Researcher: The surface this antibody Fv covers is a patch of helices and loops on an aminotransferase class III-fold pyridoxal phosphate-dependent enzyme from an Actinomycetes bacterium.

Target, possibly a single domain: MANLKLMDANDTVGNAAHLGDVLGQRLAPLESHQGVVEVRRLGTMTGIEVSPVDGLERTGFEICQIMKNNGVLTRPLGDVVVLMPPLAMNDTDLNTVVDVCISAIDQVTG

Starting antibody: VH: QVQLQQSDAELVKPGASVKISCKASGYTLKRSFMHWAKQKPEQGLEWIGYINLDNGNTKYNEKFKGKATLTADKSSSTAYMQLNSLTSEDSAVYFCKRSPDIHWGQGTTLTVSS VL: DIQMTQSPASLSVSVGETVTITCRASENIGINLAWYQQKQGKSPQLLVYAVNILLDGVPSRFSGSGSGTQYSLKINSLQSEDFGSYYCQHKRNNIYTFGGGTRLEIK

A model of the two together, with the target as the first chain:
């Protein structure tokens, strides 16, 4: 009961919905991105399927390694880059996560 | 395995148009984009634009709008670039480059001479 | 629009020397920087992407560095096959911008 009250008092549920909206807006350009097959999103959980690159066996892994080296930890699932930002993340940090992700995709697939 | 074969060199007169082709062979990704670049002798590379081979959508560098027209034939995996109203400034080698991979065509030399 | 300014425009150097080619972006481009090599009469070949990642098969004498607006390609102990032209490239959201190029000639 106290955890639910704290979530309401800090507006954590509302922030999660806001983060989902920001993600949807910021990731929309990936739908036309030459390295992206599909973007699937449910709230803040996001899967970005990337195109295989000739000469790279693990395209998703390479993207995630670049992201890690630039301060964003995520995991590949084959050729799918998975983003699961914390529910309390602010807009500035979310924008950084998205920018790093897009830049890694730009570099590996281009 | 993947190869991009461009059409042969062209010698044309000022004011004419030319159509350069770029045929992809090997395997096809779920999405394929064909980029074009211009290189004048002893000068750098200039990005012209791209065409999405699946749906025909294009994007142009503003400098080349009205000069270049990009088209594609999805069934033959061939992209085309038409250059209009040719002048000596259009004399260059033109490359195609496929994305999302690293392959470039061999280049097509265009000479515009009266 | 992003501008990429590359220097020097040309270099005459000998086998065994170490060279550095620089590229300056008109704004912060983060990791969106690649390097290409082009030998005479050939198409461009990717060497380095994401600033400092060598494409498989590229010799370790090549290295990329930089951040923000200032980037470099370094070639240690030049070999005869390294002569040709080098280009930096910014790529983001399906758009390419190339630097002016650096021609590396044998002295």
């Amino acid at each position: 009961m106290a955890n639910l009250k704290l979530m309401d008092a800090n507006d954590t549920v509302g922030n999660a919905a806001h983060l989902g909206d920001v993600l949807g807006q910021r990731l929309a350009p990936l739908e036309s991105h030459q390295g992206v097959v599909e973007v699937r999103r449910l709230g803040t959980m996001t899967g970005i399927e990337v195109s295989p690159v000739d000469g790279l066996e693990r395209t998703g892994f390479e993207i995630c390694q670049i992201m890690k080296n630039n301060g964003v930890l995520t995991r590949p699932l084959g050729d799918v880059v998975v983003l699961m930002p914390p529910l309390a993340m602010n807009d500035t940090d979310l924008n950084t996560v998205v920018d790093v992700c897009i830049s890694a995709i730009d570099q590996v697939t281009g | 395995q993947v190869q991009l074969q461009q059409s042969d060199a062209e010698l044309v007169k000022p004011g004419a148009s030319v159509k350069i082709s770029c045929k992809a062979s090997g395997y096809t990704l779920k999405r394929s984009f064909m980029h074009w670049a211009k290189q004048k002798p002893e000068q750098g590379l200039e990005w012209i634009g791209y065409i999405n081979l699946d749906n025909g959508n294009t994007k142009y560098n503003e400098k080349f709008k009205g000069k270049a027209t990009l088209t594609a034939d999805k069934s033959s995996s061939t992209a085309y670039m038409q250059l209009n109203s040719l002048t000596s400034e259009d004399s260059a080698v033109y490359f195609c480059k496929r994305s999302p991979d690293i392959h470039w065509g061999q280049g097509t030399t265009l000479t515009v001479s009266s | 629009d992003i501008q990429m300014t590359q220097s020097p425009a040309s270099l005459s150097v000998s086998v065994g020397e170490t060279v550095t080619i620089t590229c300056r972006a008109s704004e912060n481009i983060g990791i969106n920087l690649a390097w290409y090599q082009q030998k005479q009469g050939k198409s461009p070949q990717l060497l380095v992407y994401a600033v400092n990642i060598l494409l498989d098969g590229v010799p370790s004498r090549f290295s990329g560095s930089g951040s923000g607006t200032q980037y470099s390609l370094k070639i240690n102990s030049l070999q005869s096959e390294d002569f040709g032209s080098y280009y930096c490239q910014h790529k983001r959201n399906n758009i390419y911008t190339f630097g002016g190029g650096t021609r590396l000639e044998i002295k």

Modeller: Every structure and binding effect here is inferred by computation, not observed. Numbering is sequential along each chain, and each mutant is compared with the parent, the best design so far.

Researcher: What does light-chain p.Asn93Met do in CDR-L3?

Modeller: It comes out ahead in the prediction and becomes the parent. Methionine keeps the backbone hydrogen bond to target Asp106 and adds packing against target Pro29, Leu30, His33 and Ile102. That largely nonpolar patch probably suits a flexible hydrophobic side chain.

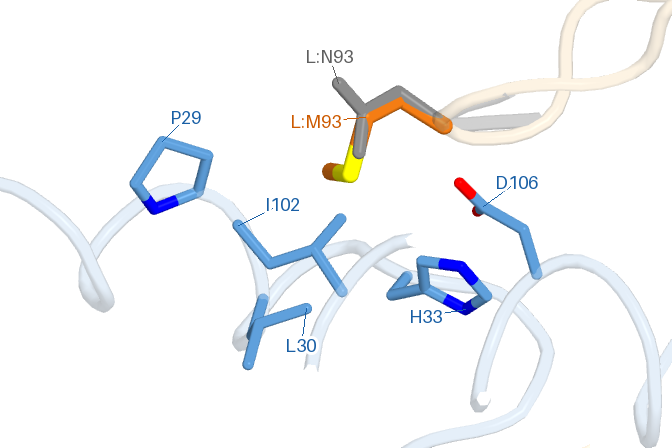
Light-chain p.Asn93Met (old side chain gray, new orange) with target Pro29, Leu30, His33 and Ile102 (blue). Only one of the repeated predictions is pictured each time, with dashes for its possible hydrogen bonds; the description keeps to bonds found in a majority of the models.

Researcher: And heavy-chain p.Phe33Trp with p.Asp101Asn, in CDR-H1 and CDR-H3?

Modeller: Predicted affinity holds level, so the parent stays. Either ring rests on target Gln34. Asparagine removes a like charge near target Asp54, but heavy-chain Lys30 loses its salt bridge to target Glu49, perhaps offsetting that.

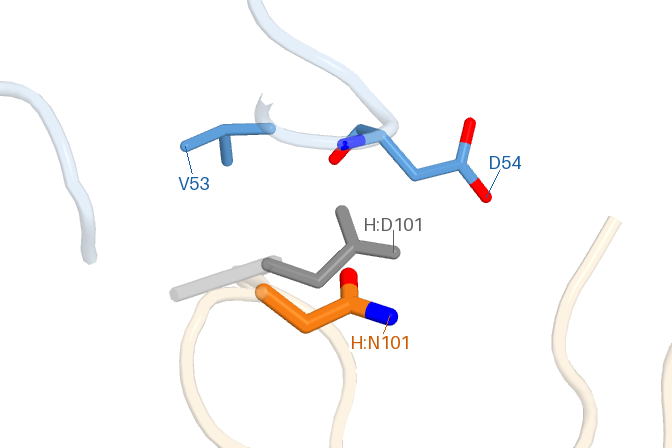
Heavy-chain p.Asp101Asn with target Val53 and Asp54.

Researcher: What about heavy-chain p.Leu29Ala and p.Lys30Pro in CDR-H1, plus light-chain p.Ala50Lys in CDR-L2?

Modeller: Predicted affinity falls sharply, and the pose changes. Proline forfeits the contacts with target Val37 and Glu49, while light-chain position 50 leaves target Gln107 for Val53. No single mutation can take the blame.

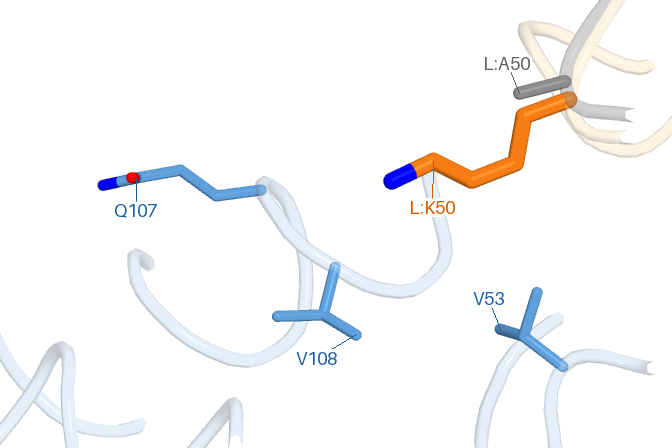
Light-chain p.Ala50Lys, with the old binder laid onto the new pose, and target Val53, Gln107 and Val108.

Researcher: Heavy-chain p.Phe33Arg with light-chain p.Asn94Asp in CDR-L3?

Modeller: This mutant comes out far behind in the prediction. Both new residues hydrogen-bond to target Gln34, but asparagine's packing and bonds to the target backbone disappear, as does the heavy-chain Lys30 salt bridge. Partly burying two new charges may be costly.

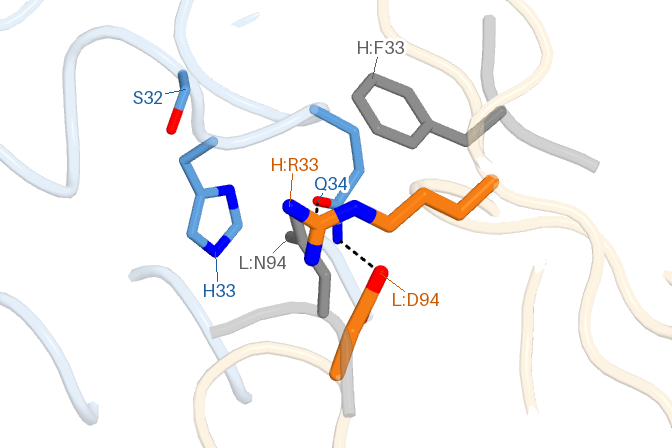
Light-chain p.Asn94Asp and heavy-chain p.Phe33Arg with target Ser32, His33 and Gln34.

Researcher: How about heavy-chain p.Leu29Ser with light-chain p.Lys91Asn in CDR-L3?

Modeller: Predicted affinity rises, and both carry forward. Where leucine only grazes the target, serine hydrogen-bonds to target Asp54 through its backbone and hydroxyl, and heavy-chain Arg98 gains a salt bridge there. Asparagine trades lysine's contacts with target Gln107 and Gly110 for a bond to the Asp106 backbone. Either change could be responsible.

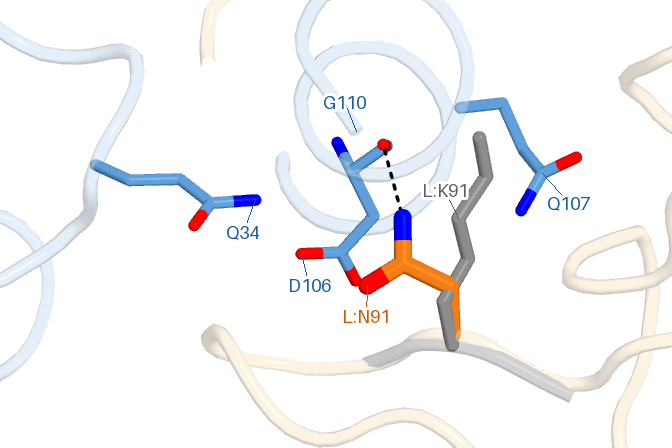
Light-chain p.Lys91Asn with target Asp106, Gln107 and Gly110.

Researcher: Light-chain p.Asn32Tyr and p.Leu55Gly, in CDR-L1 and CDR-L2?

Modeller: Predicted affinity falls steeply. In the parent, asparagine hydrogen-bonds to target Ser103 and Asp106, and leucine lies against target Leu56. Tyrosine may crowd the helix while glycine removes packing, but the mutant has no reliable placement to inspect.

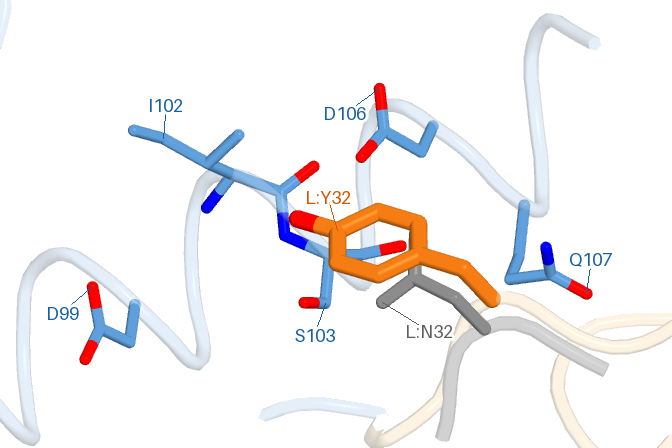
Light-chain p.Asn32Tyr, laid onto the parent's pose, with target Ser103 and Asp106.

Researcher: What of heavy-chain p.Ser99Ala and p.Asp101Ser in CDR-H3, with light-chain p.Arg92Glu in CDR-L3?

Modeller: Together they come out ahead in the prediction, giving a new parent. The incoming serine replaces a like charge near target Asp54 with a hydrogen bond to its backbone, and neighbours gain contacts on that loop, although the heavy-chain Arg98 salt bridge goes. Alanine still touches target Gln34 but drops a bond to Gly110; light-chain position 92 remains peripheral. Relieved repulsion plausibly helps, though it is not isolated.

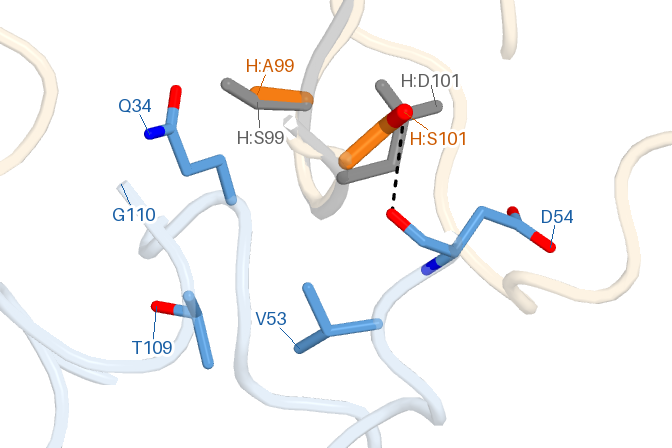
Heavy-chain p.Asp101Ser and p.Ser99Ala with target Gln34, Asp54 and Gly110.

Researcher: Heavy-chain p.Ile102Leu, also in CDR-H3?

Modeller: The prediction hardly moves, and the parent stays. Both isomers cover target Gly55 and Leu56 and bond backbone to backbone with Asp54.

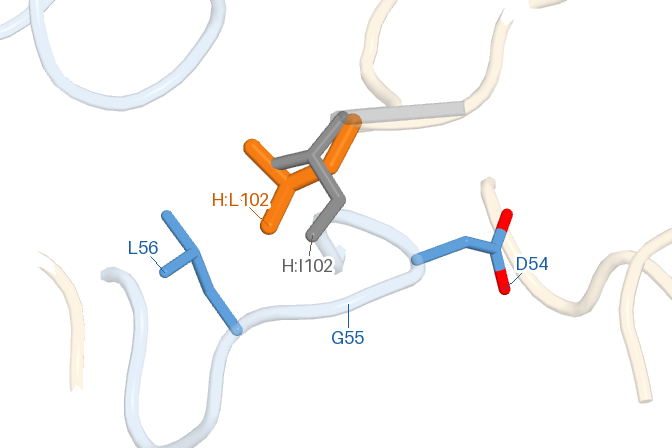
Heavy-chain p.Ile102Leu with target Asp54, Gly55 and Leu56.

Researcher: And heavy-chain p.Pro100His in CDR-H3, with light-chain p.Ile53Arg in CDR-L2?

Modeller: That pair comes out behind in the prediction. Histidine reaches target Gln34, Gly35 and Ser51, and arginine adds a salt bridge to target Glu62. However, proline's packing goes and heavy-chain Ser29 loses both bonds to target Asp54; those lost bonds may outweigh the gains.

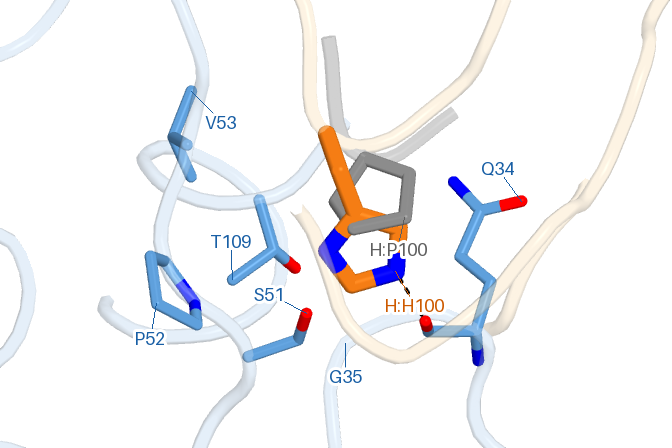
Heavy-chain p.Pro100His with target Gln34, Gly35 and Ser51.

Researcher: Light-chain p.Leu33Met in CDR-L1, p.Tyr49Asn in the framework and neighbouring p.Ala50Leu?

Modeller: Predicted affinity falls. Methionine, like the leucine before it, scarcely reaches the target. Asparagine bonds to target Gln107 but gives up tyrosine's bond to Glu62, and the new leucine loses alanine's backbone bond to Gln107. The original long and short pairing may fit these helices better.

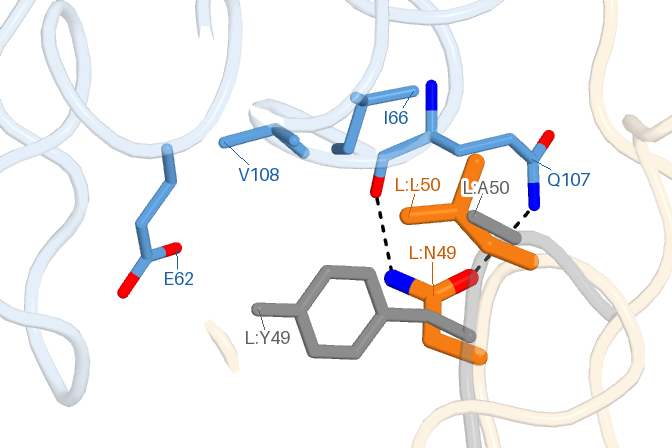
Light-chain p.Tyr49Asn and p.Ala50Leu with target Glu62, Ile66 and Gln107.

Researcher: What happens with heavy-chain p.Thr28Lys in CDR-H1, plus light-chain p.Tyr49Thr and p.Asn91Tyr?

Modeller: They come out behind in the prediction. The new tyrosine spreads across target Gln34, Asp106 and Gly110, but the other mutations remove hydroxyl bonds to target Asp54 and Glu62. Those acids may need their donors more than the interface needs extra packing.

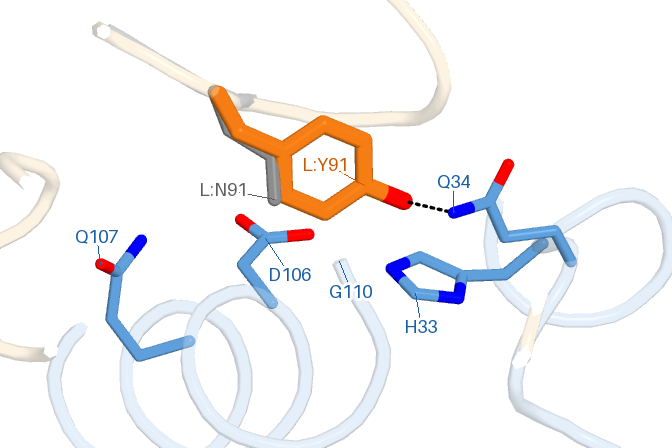
Light-chain p.Asn91Tyr with target Gln34, Asp106 and Gly110.

Researcher: Heavy-chain p.Ala99Tyr, with light-chain p.Ala34Thr in CDR-L1?

Modeller: There is a large fall in predicted affinity. Tyrosine extends beyond target Gln34 to Gly35, Thr109 and Gly110, and threonine gains a bond to target Gln107. Meanwhile heavy-chain Lys97 loses its bond to target Gly110, and CDR-H1 sheds some packing. Crowding is a possible cause.

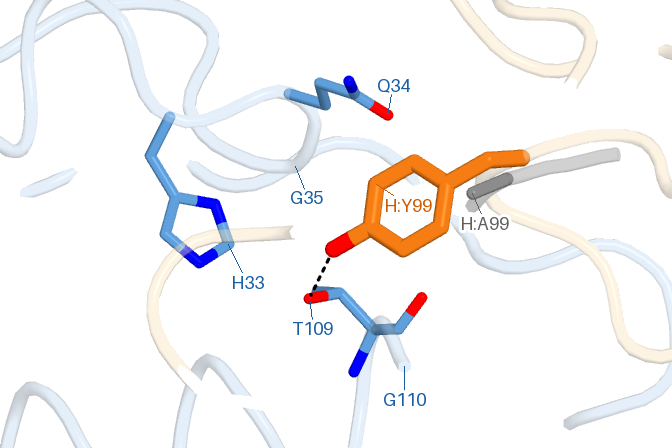
Heavy-chain p.Ala99Tyr with target Gln34, Gly35, Thr109 and Gly110.

Researcher: How does heavy-chain p.Pro100Thr fare?

Modeller: It is about level in the prediction and is not kept. Packing shifts from target Val53 and Thr109 to Ser51, while the backbone bond to target Asp54 survives.

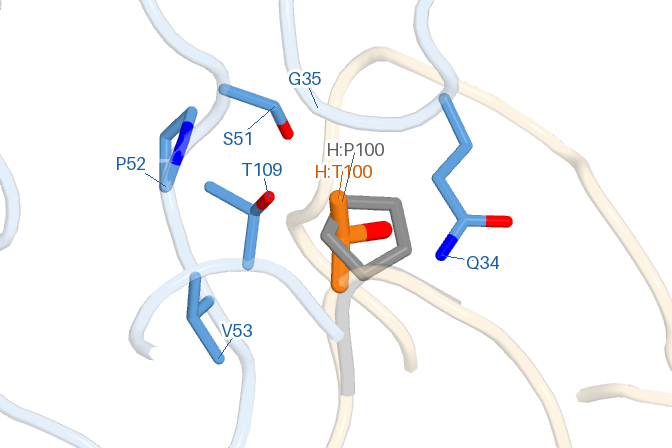
Heavy-chain p.Pro100Thr with target Ser51, Val53 and Thr109.

Researcher: Light-chain p.Ile53Val with p.Asn94Ile?

Modeller: Predicted affinity is essentially unchanged, leaving the parent in place. Valine still meets target Ile66. Isoleucine keeps the packing on target His33 and Gln34 without asparagine's hydrogen bonds, suggesting those bonds are dispensable.

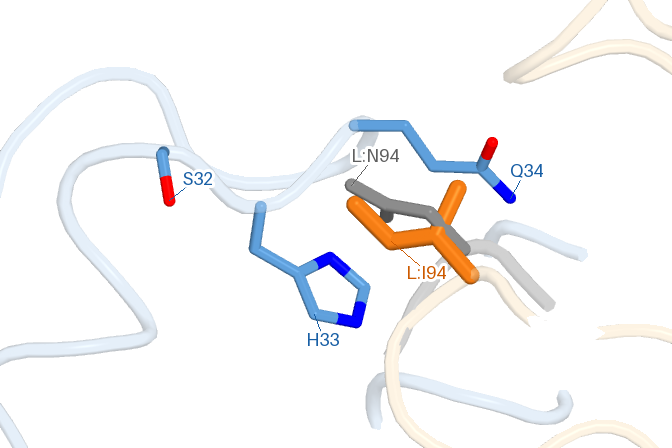
Light-chain p.Asn94Ile with target Ser32, His33 and Gln34.

Researcher: And heavy-chain p.Pro100Ala?

Modeller: It roughly ties in the prediction, so proline stays. Alanine loses the ring's packing but makes backbone bonds with target Asp54, Thr109 and Gly110. The main chain seems to matter most here.

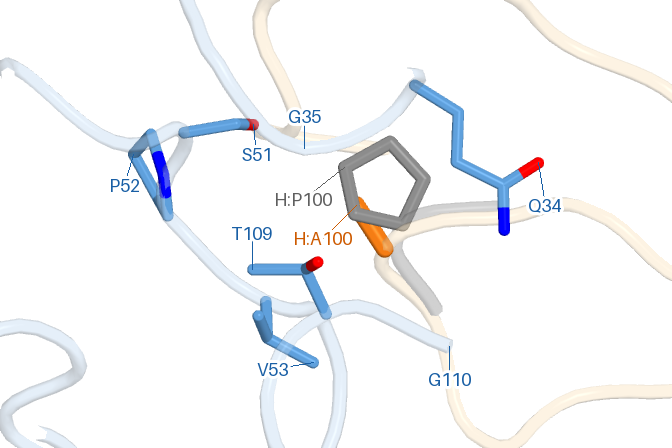
Heavy-chain p.Pro100Ala with target Val53, Thr109 and Gly110.

Researcher: Light-chain p.Tyr96Arg, in CDR-L3?

Modeller: Predicted affinity holds steady, and tyrosine remains. Either side chain can donate a hydrogen bond to the backbone of target Gly110.

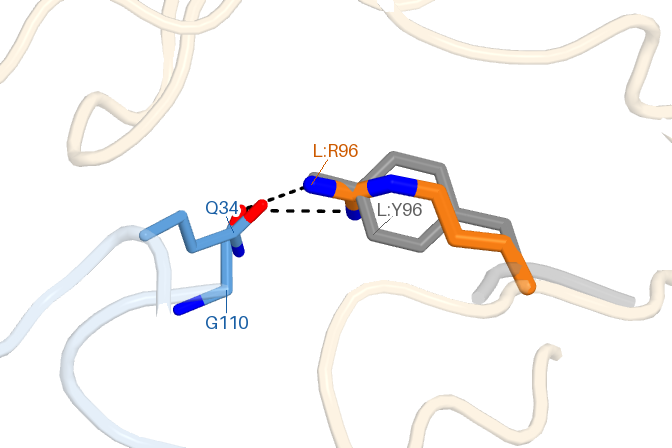
Light-chain p.Tyr96Arg with target Gln34 and Gly110.

Researcher: What about light-chain p.Leu55Met?

Modeller: It comes out neither ahead nor behind in the prediction. Methionine settles against target Leu56, which leucine only brushes in this parent, without evident benefit.

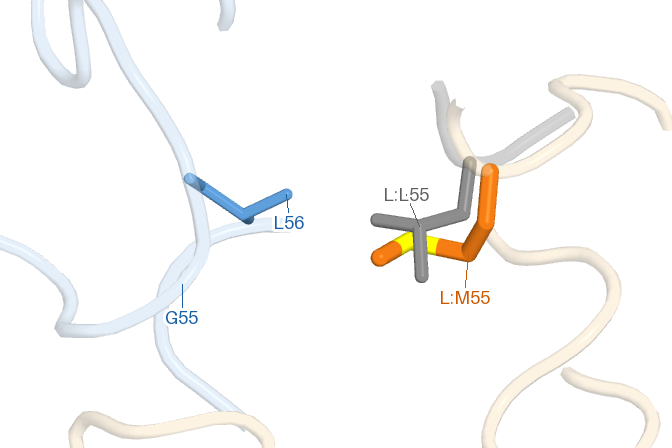
Light-chain p.Leu55Met with target Gly55 and Leu56.

Researcher: Which design leads overall?

Modeller: The one carrying heavy-chain p.Leu29Ser, p.Ser99Ala and p.Asp101Ser with light-chain p.Lys91Asn, p.Arg92Glu and p.Asn93Met. It comes out far ahead of the start in the prediction, with a confidently modelled interface.

Its sequence: VH: QVQLQQSDAELVKPGASVKISCKASGYTSKRSFMHWAKQKPEQGLEWIGYINLDNGNTKYNEKFKGKATLTADKSSSTAYMQLNSLTSEDSAVYFCKRAPSIHWGQGTTLTVSS VL: DIQMTQSPASLSVSVGETVTITCRASENIGINLAWYQQKQGKSPQLLVYAVNILLDGVPSRFSGSGSGTQYSLKINSLQSEDFGSYYCQHNEMNIYTFGGGTRLEIK

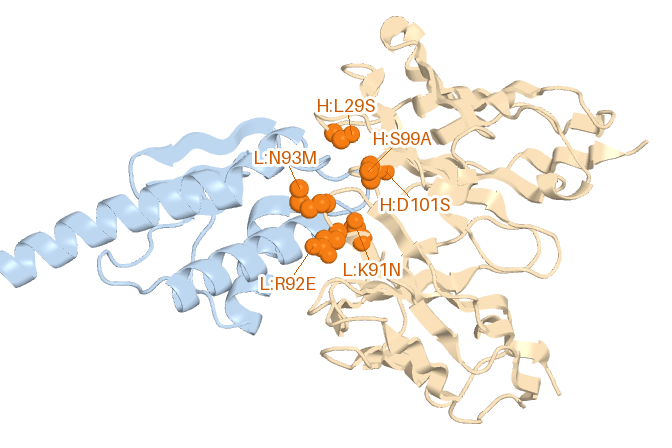
The final complex, target pale blue and binder pale orange, with side chains that differ from the start as orange spheres.

Researcher: So what does this target want from a binder?

Modeller: The predictions favor hydrogen-bond donors around target Asp54, supplied by small hydroxyl residues at heavy-chain positions 28, 29 and 101. They also favor a hydrophobic side chain at light-chain position 93, against target Pro29 and His33, the only gain traced to a single mutation.

Combined mutations give less certain support for keeping heavy-chain Lys30 by target Glu49, light-chain Asn32 and Asn91 by target Asp106, and light-chain Tyr49 by target Glu62. Heavy-chain position 100 tolerates small replacements that preserve its backbone bond. The predictions argue against bulk at heavy-chain position 99 or light-chain positions 32 and 50, new charges around target Gln34, and extra contacts bought at the expense of the Asp54 hydrogen bonds.